Interviewer: The target is the bacterial ATP-dependent Clp protease adaptor ClpS: MASADVETIAPPKTREKKSQKDKSTPKLIPRYNVVLLDDDDHTYDYVIEMLRKLFGHSRETAFQMACEVDATGRVIVYTATKERAEFKRDQIHAYGADWRIPHCQGSMSAIIEPAEPEGL

The starting nanobody is: QLQLVESGGGLVQPGGSLRLSCEASGFTFSTYHMGWYRQAPGKQRELVAFILNDGFIIYADSVKGRFTISRDNAKNTVYLQMNSLRPEDTAIYYCATLSPSSGRGGSEGFYWGKGTPVTVSS

Designer: All structures and outcomes here are computed predictions, so real binding may differ.

Interviewer: Numbering each chain sequentially, binder Ser101 in CDR3 grazes the target's Thr43, Arg100 and Ile101. Could you check whether S101D gives the target a stronger partner than the starting design?

Designer: No, a weaker one is predicted, so Ser101 stays. The variant has no reliable pose, which leaves no contacts to explain why.

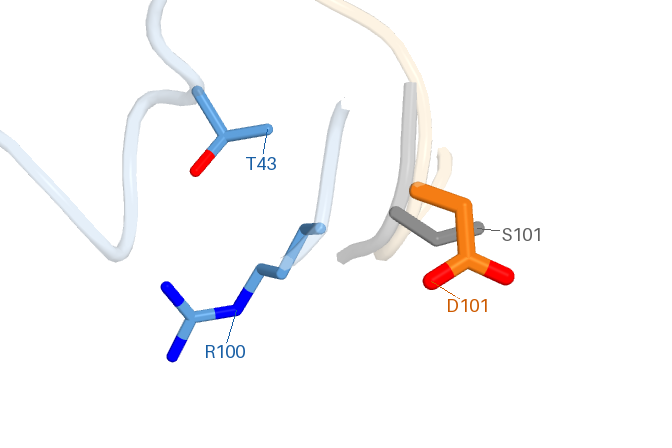
S101D near target Thr43 and Arg100, with the old side chain gray, the new one orange and target residues blue. Here and below, any dashes link polar atoms that lie close in one sampled model; the text goes by what most predictions agree on, which may be fewer bonds.

Interviewer: Binder Arg104 in CDR3 forms salt bridges with target Asp38 and Asp70, hydrogen-bonds to the backbone of Asp39 and His42, and lies against His42, Thr43, Tyr44 and Asp70. Could R104I give a tighter hold?

Designer: Yes, a tighter predicted hold, making this the running best. Ile104 nestles among target Asp38, Tyr44, Val47, Val69 and Asp70, with backbone hydrogen bonds to Asp40 and His42. Despite the surrounding acids, this pocket seems to prefer a hydrophobic side chain.

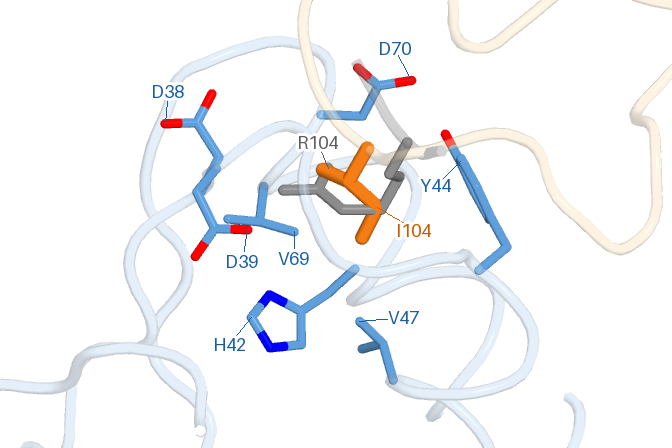
R104I among target Asp38, Tyr44, Val47, Val69 and Asp70.

Interviewer: Binder Ser107 in CDR3 has no steady target contact. Is it correct that S107G outperforms the running best?

Designer: Correct, it is predicted to bind better, and the change is kept. Gly107 and its neighbor Gly106 both gain backbone hydrogen bonds to the backbone of target Asp70. Glycine's flexibility may help the loop settle there.

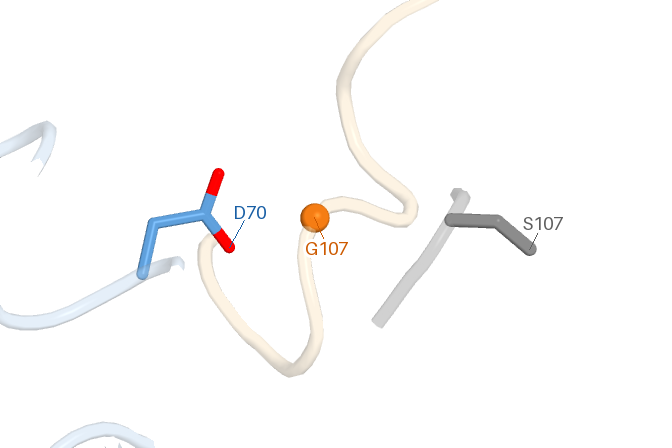
S107G beside target Asp70, with the old binder laid onto the new pose.

Interviewer: Binder Asp54 in CDR2 forms a salt bridge with target Arg59. Does D54W make a stronger partner?

Designer: No, a far weaker one is expected, so Asp54 stays. No dependable pose emerges, but losing the charge pair and adding a bulky ring are both plausible causes.

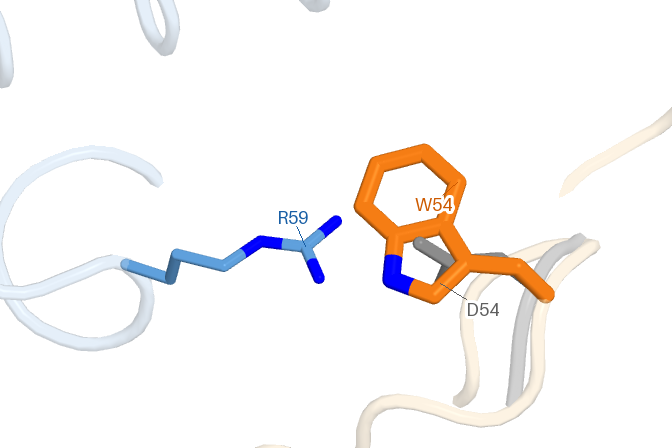
D54W near target Arg59, with the variant laid onto the earlier design's pose.

Interviewer: Binder Tyr59 in CDR2 only brushes target Glu60 and Gln64 in the running best. Could Y59R tighten the hold?

Designer: No, the modelled hold stays similar, and tyrosine remains. The arginine hardly reaches target Glu60, probably too little for their opposite charges to matter.

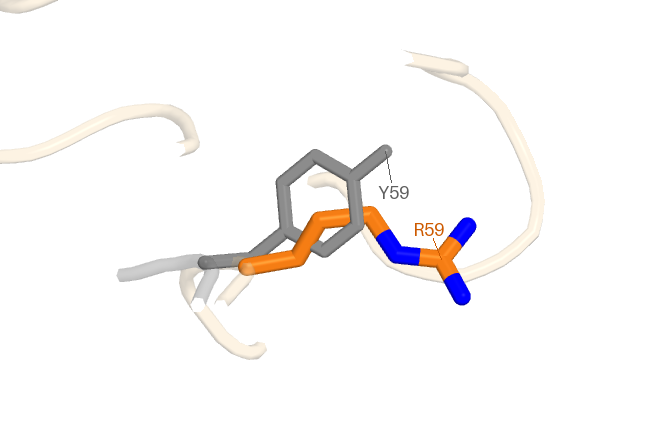
Y59R, with no target residue close enough to draw.

Interviewer: Binder Gly107 hydrogen-bonds through its backbone to target Asp70. Is it fair to say G107T outperforms the running best?

Designer: No, it is predicted to underperform badly, so glycine stays. Thr107 makes no lasting contact, and binder Gly106 loses its bond to the backbone of target Asp70. Threonine branches right next to the backbone, which may prevent the loop shape those bonds need.

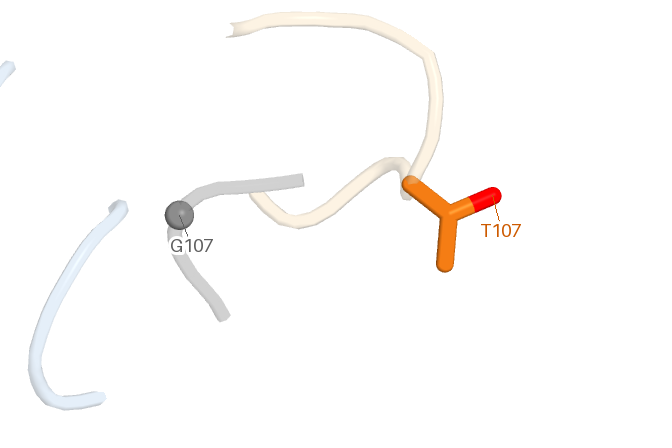
G107T, with the old binder laid onto the new pose and no target residue near enough to draw.

Interviewer: Binder Leu52 in CDR2 rests against target Phe63. Could you check whether L52F gives ClpS a stronger partner?

Designer: Yes, a stronger one in the prediction, and it becomes the running best. Phe52 keeps the contact with target Phe63 and also reaches Ile48 and Arg59. The larger ring probably fills the space between these helical residues more completely.

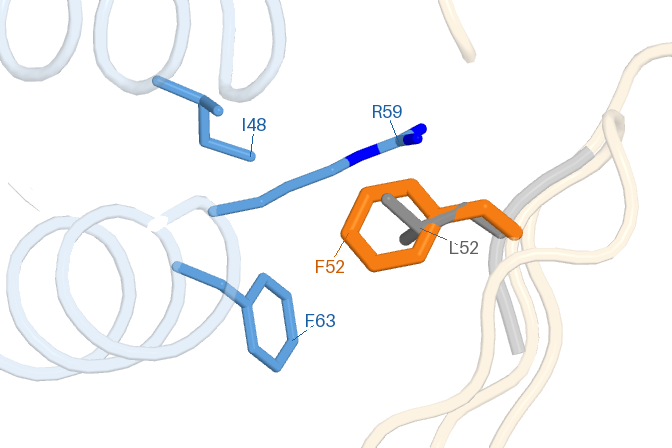
L52F with target Ile48, Arg59 and Phe63.

Interviewer: Binder Ile58 in CDR2 lies against target Glu60 and Phe63. Could I58K give a tighter hold?

Designer: No, the computed hold is far looser, so Ile58 stays. Lys58 forms a salt bridge with target Glu60 and touches Gln64, but leaves Phe63. Binder Phe56 gains contact with target Glu60, while binder Ile104 loses its backbone bond to target Asp40. The charge pair apparently cannot replace hydrophobic contact with Phe63.

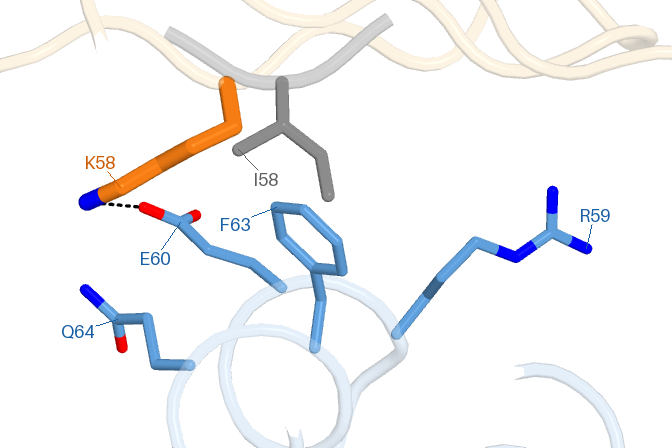
I58K with target Arg59, Glu60, Phe63 and Gln64.

Interviewer: Returning to binder Gly107 and its backbone bonds to target Asp70, does G107H outperform the running best?

Designer: No, predicted performance is on par, and glycine remains. His107 keeps a backbone hydrogen bond to target Asp70 and leans on Asp70 and Ala71, though binder Ile104 loses its bond to target Asp40. A large side chain can fit, then, suggesting that threonine's problem is its shape.

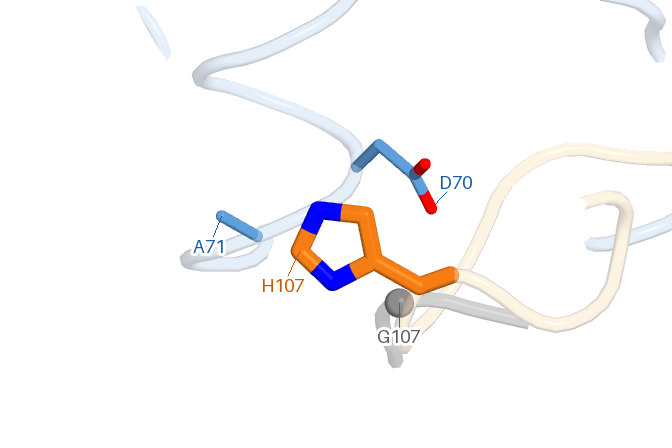
G107H beside target Asp70 and Ala71.

Interviewer: In CDR2, binder Phe56 rests on target Arg59, and binder Ile58 on target Glu60 and Phe63. Does F56Y+I58F make a stronger partner?

Designer: No, a weaker one is predicted, and neither change is kept. Tyr56 still meets target Arg59, while Phe58 touches target Glu60, Phe63 and Gln64. These contacts don't explain the decline, and neither change can be blamed alone.

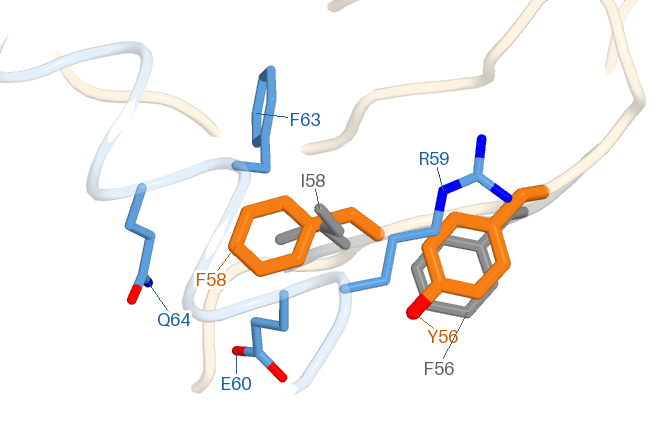
F56Y+I58F with target Arg59, Glu60, Phe63 and Gln64.

Interviewer: Binder Gly106 in CDR3 bonds backbone to backbone with target Asp70. Could G106L tighten the hold?

Designer: No, the expected hold is similar, so Gly106 stays. Leu106 makes the same hydrogen bond and adds no contact, suggesting that the main chain does the work here.

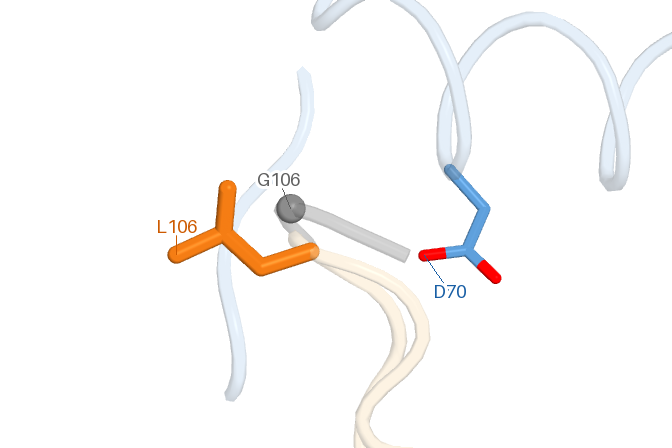
G106L beside target Asp70.

Interviewer: Binder Phe50 in CDR2 sits against target Phe63. Is it correct that F50V outperforms the running best?

Designer: No, the two are on par in predicted binding, and Phe50 remains. Val50 still touches target Phe63, so a smaller hydrophobic side chain seems sufficient.

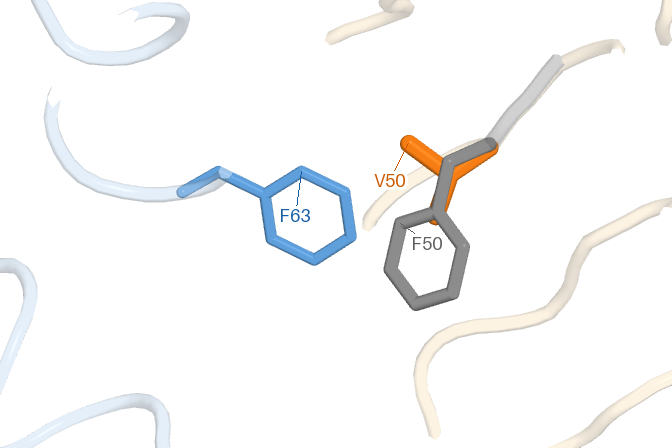
F50V beside target Phe63.

Interviewer: Binder Phe52 contacts target Ile48, Arg59 and Phe63. Could you check whether F52Y makes a stronger partner?

Designer: No, a far weaker one is predicted, so Phe52 stays. Tyr52 touches the same residues. Binder Ile104 loses its bond to target Asp40, but that also happens with G107H at no evident cost. The contacts leave the drop unexplained, though burying a hydroxyl without a hydrogen-bond partner could be responsible.

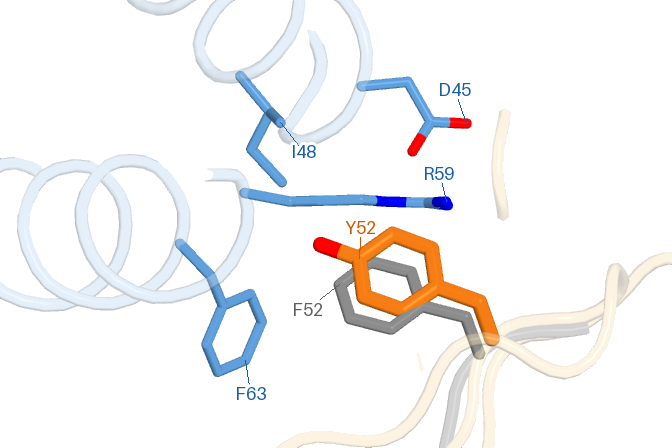
F52Y with target Asp45, Ile48, Arg59 and Phe63.

Interviewer: Binder Gly103 in CDR3 skims target Asp40, His42, Thr43 and Ile101. Could G103N give a tighter hold?

Designer: No, the modelled hold is looser, and glycine stays. Asn103 presses against target Asp40 and hydrogen-bonds to its backbone, while binder Ile104 loses its own bond there and gains contact with target Val47. Binder Ser102 gains a backbone bond to target Tyr44, and binder Phe110 reaches target Phe63. The added contacts may come at the price of a strained loop.

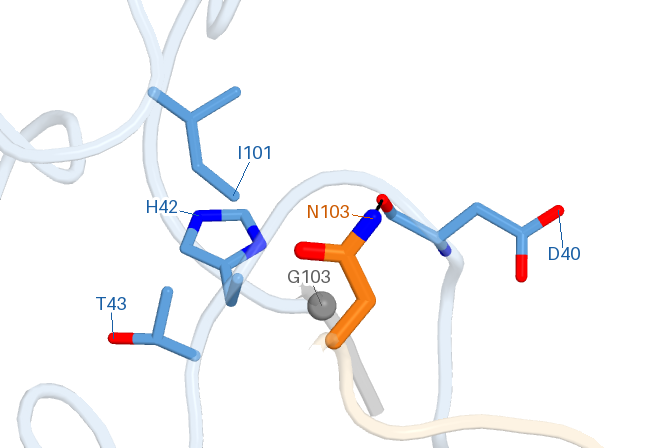
G103N with target Asp40, His42, Thr43 and Ile101.

Interviewer: Binder Gly105 in CDR3 makes a backbone hydrogen bond to target Asp70. Would you say G105Y outperforms the running best?

Designer: No, computed binding is on par, so Gly105 remains. Tyr105 keeps that bond and lies along target Asp38, Asp39 and Asp40. Binder Ile104 moves its backbone bond from target Asp40 to Asp39, and trades contact with Asp38 for Val47 and Ala66. The gains and losses may cancel.

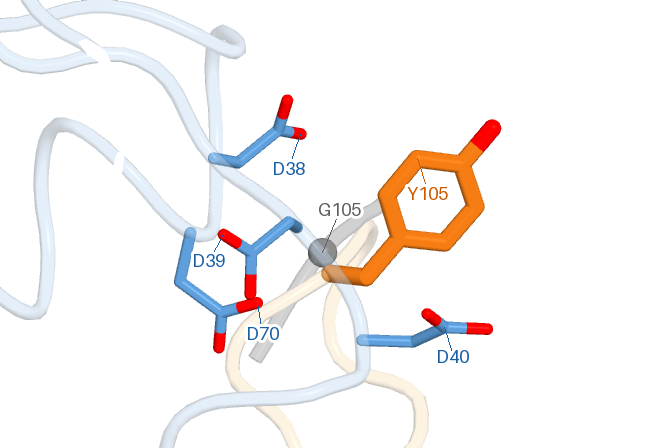
G105Y with target Asp38, Asp39, Asp40 and Asp70.

Interviewer: In CDR3, binder Ser101 grazes target Thr43, Arg100 and Ile101, and binder Phe110 rests on target Tyr44. Does S101F+F110W give ClpS a stronger partner?

Designer: Yes, a stronger one is predicted, and both changes are kept. Phe101 still only grazes the same residues. Trp110 lies against target Tyr44 and Phe63 and hydrogen-bonds to Tyr44 and Asp70, while binder Ile104 loses its bond to target Asp40. Tryptophan's broad ring and NH group plausibly suit this partly polar patch, but no variant separates the two changes.

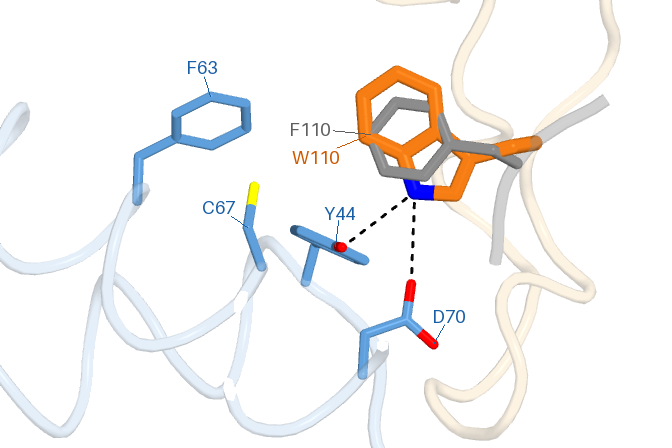
F110W with target Tyr44, Phe63, Cys67 and Asp70.

Interviewer: Which design is best overall?

Designer: The one carrying L52F+S101F+R104I+S107G+F110W. It is predicted to bind far better than the start, with a confidently modelled interface. Its sequence is: QLQLVESGGGLVQPGGSLRLSCEASGFTFSTYHMGWYRQAPGKQRELVAFIFNDGFIIYADSVKGRFTISRDNAKNTVYLQMNSLRPEDTAIYYCATLSPFSGIGGGEGWYWGKGTPVTVSS

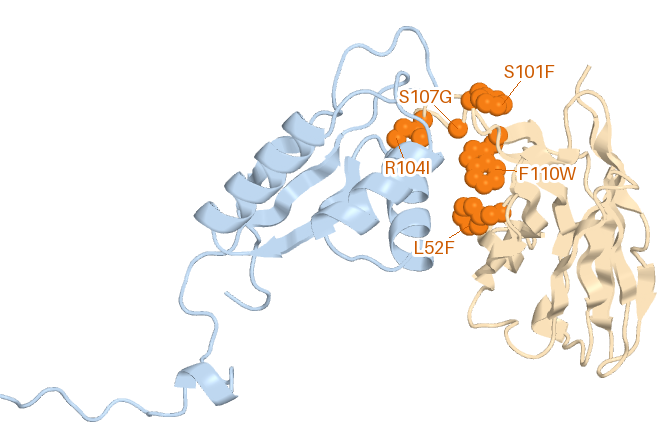
The whole final complex, with the target pale blue, the binder pale orange and side chains that differ from the start as orange spheres.

Interviewer: What does this target want from a binder?

Designer: The predictions favor hydrophobic contact in two areas. In the first, CDR2 covers the helical surface around target Phe63, with phenylalanine at binder position 52, isoleucine at 58, and either phenylalanine or valine at 50. Alongside them, binder Asp54 pairs with target Arg59, binder Phe56 rests on that arginine, and binder His33 in CDR1 hydrogen-bonds to target Asp45.

In the second, CDR3 places Ile104, favored over arginine, against target Tyr44 and Val69, while the backbone of binder residues 105 to 107 hydrogen-bonds to target Asp70. Glycines serve well there, although Tyr105, Leu106 and His107 are each tolerated. Binder Trp110, favored together with Phe101, links the two areas by touching target Tyr44 and Phe63.

On the binder, the predictions argue most strongly against tyrosine at 52, tryptophan at 54, lysine at 58 and threonine at 107. They also disfavor aspartate at 101, asparagine at 103 and F56Y+I58F. Acidic as this site is, they favor hydrophobic fit over salt bridges at binder positions 58 and 104.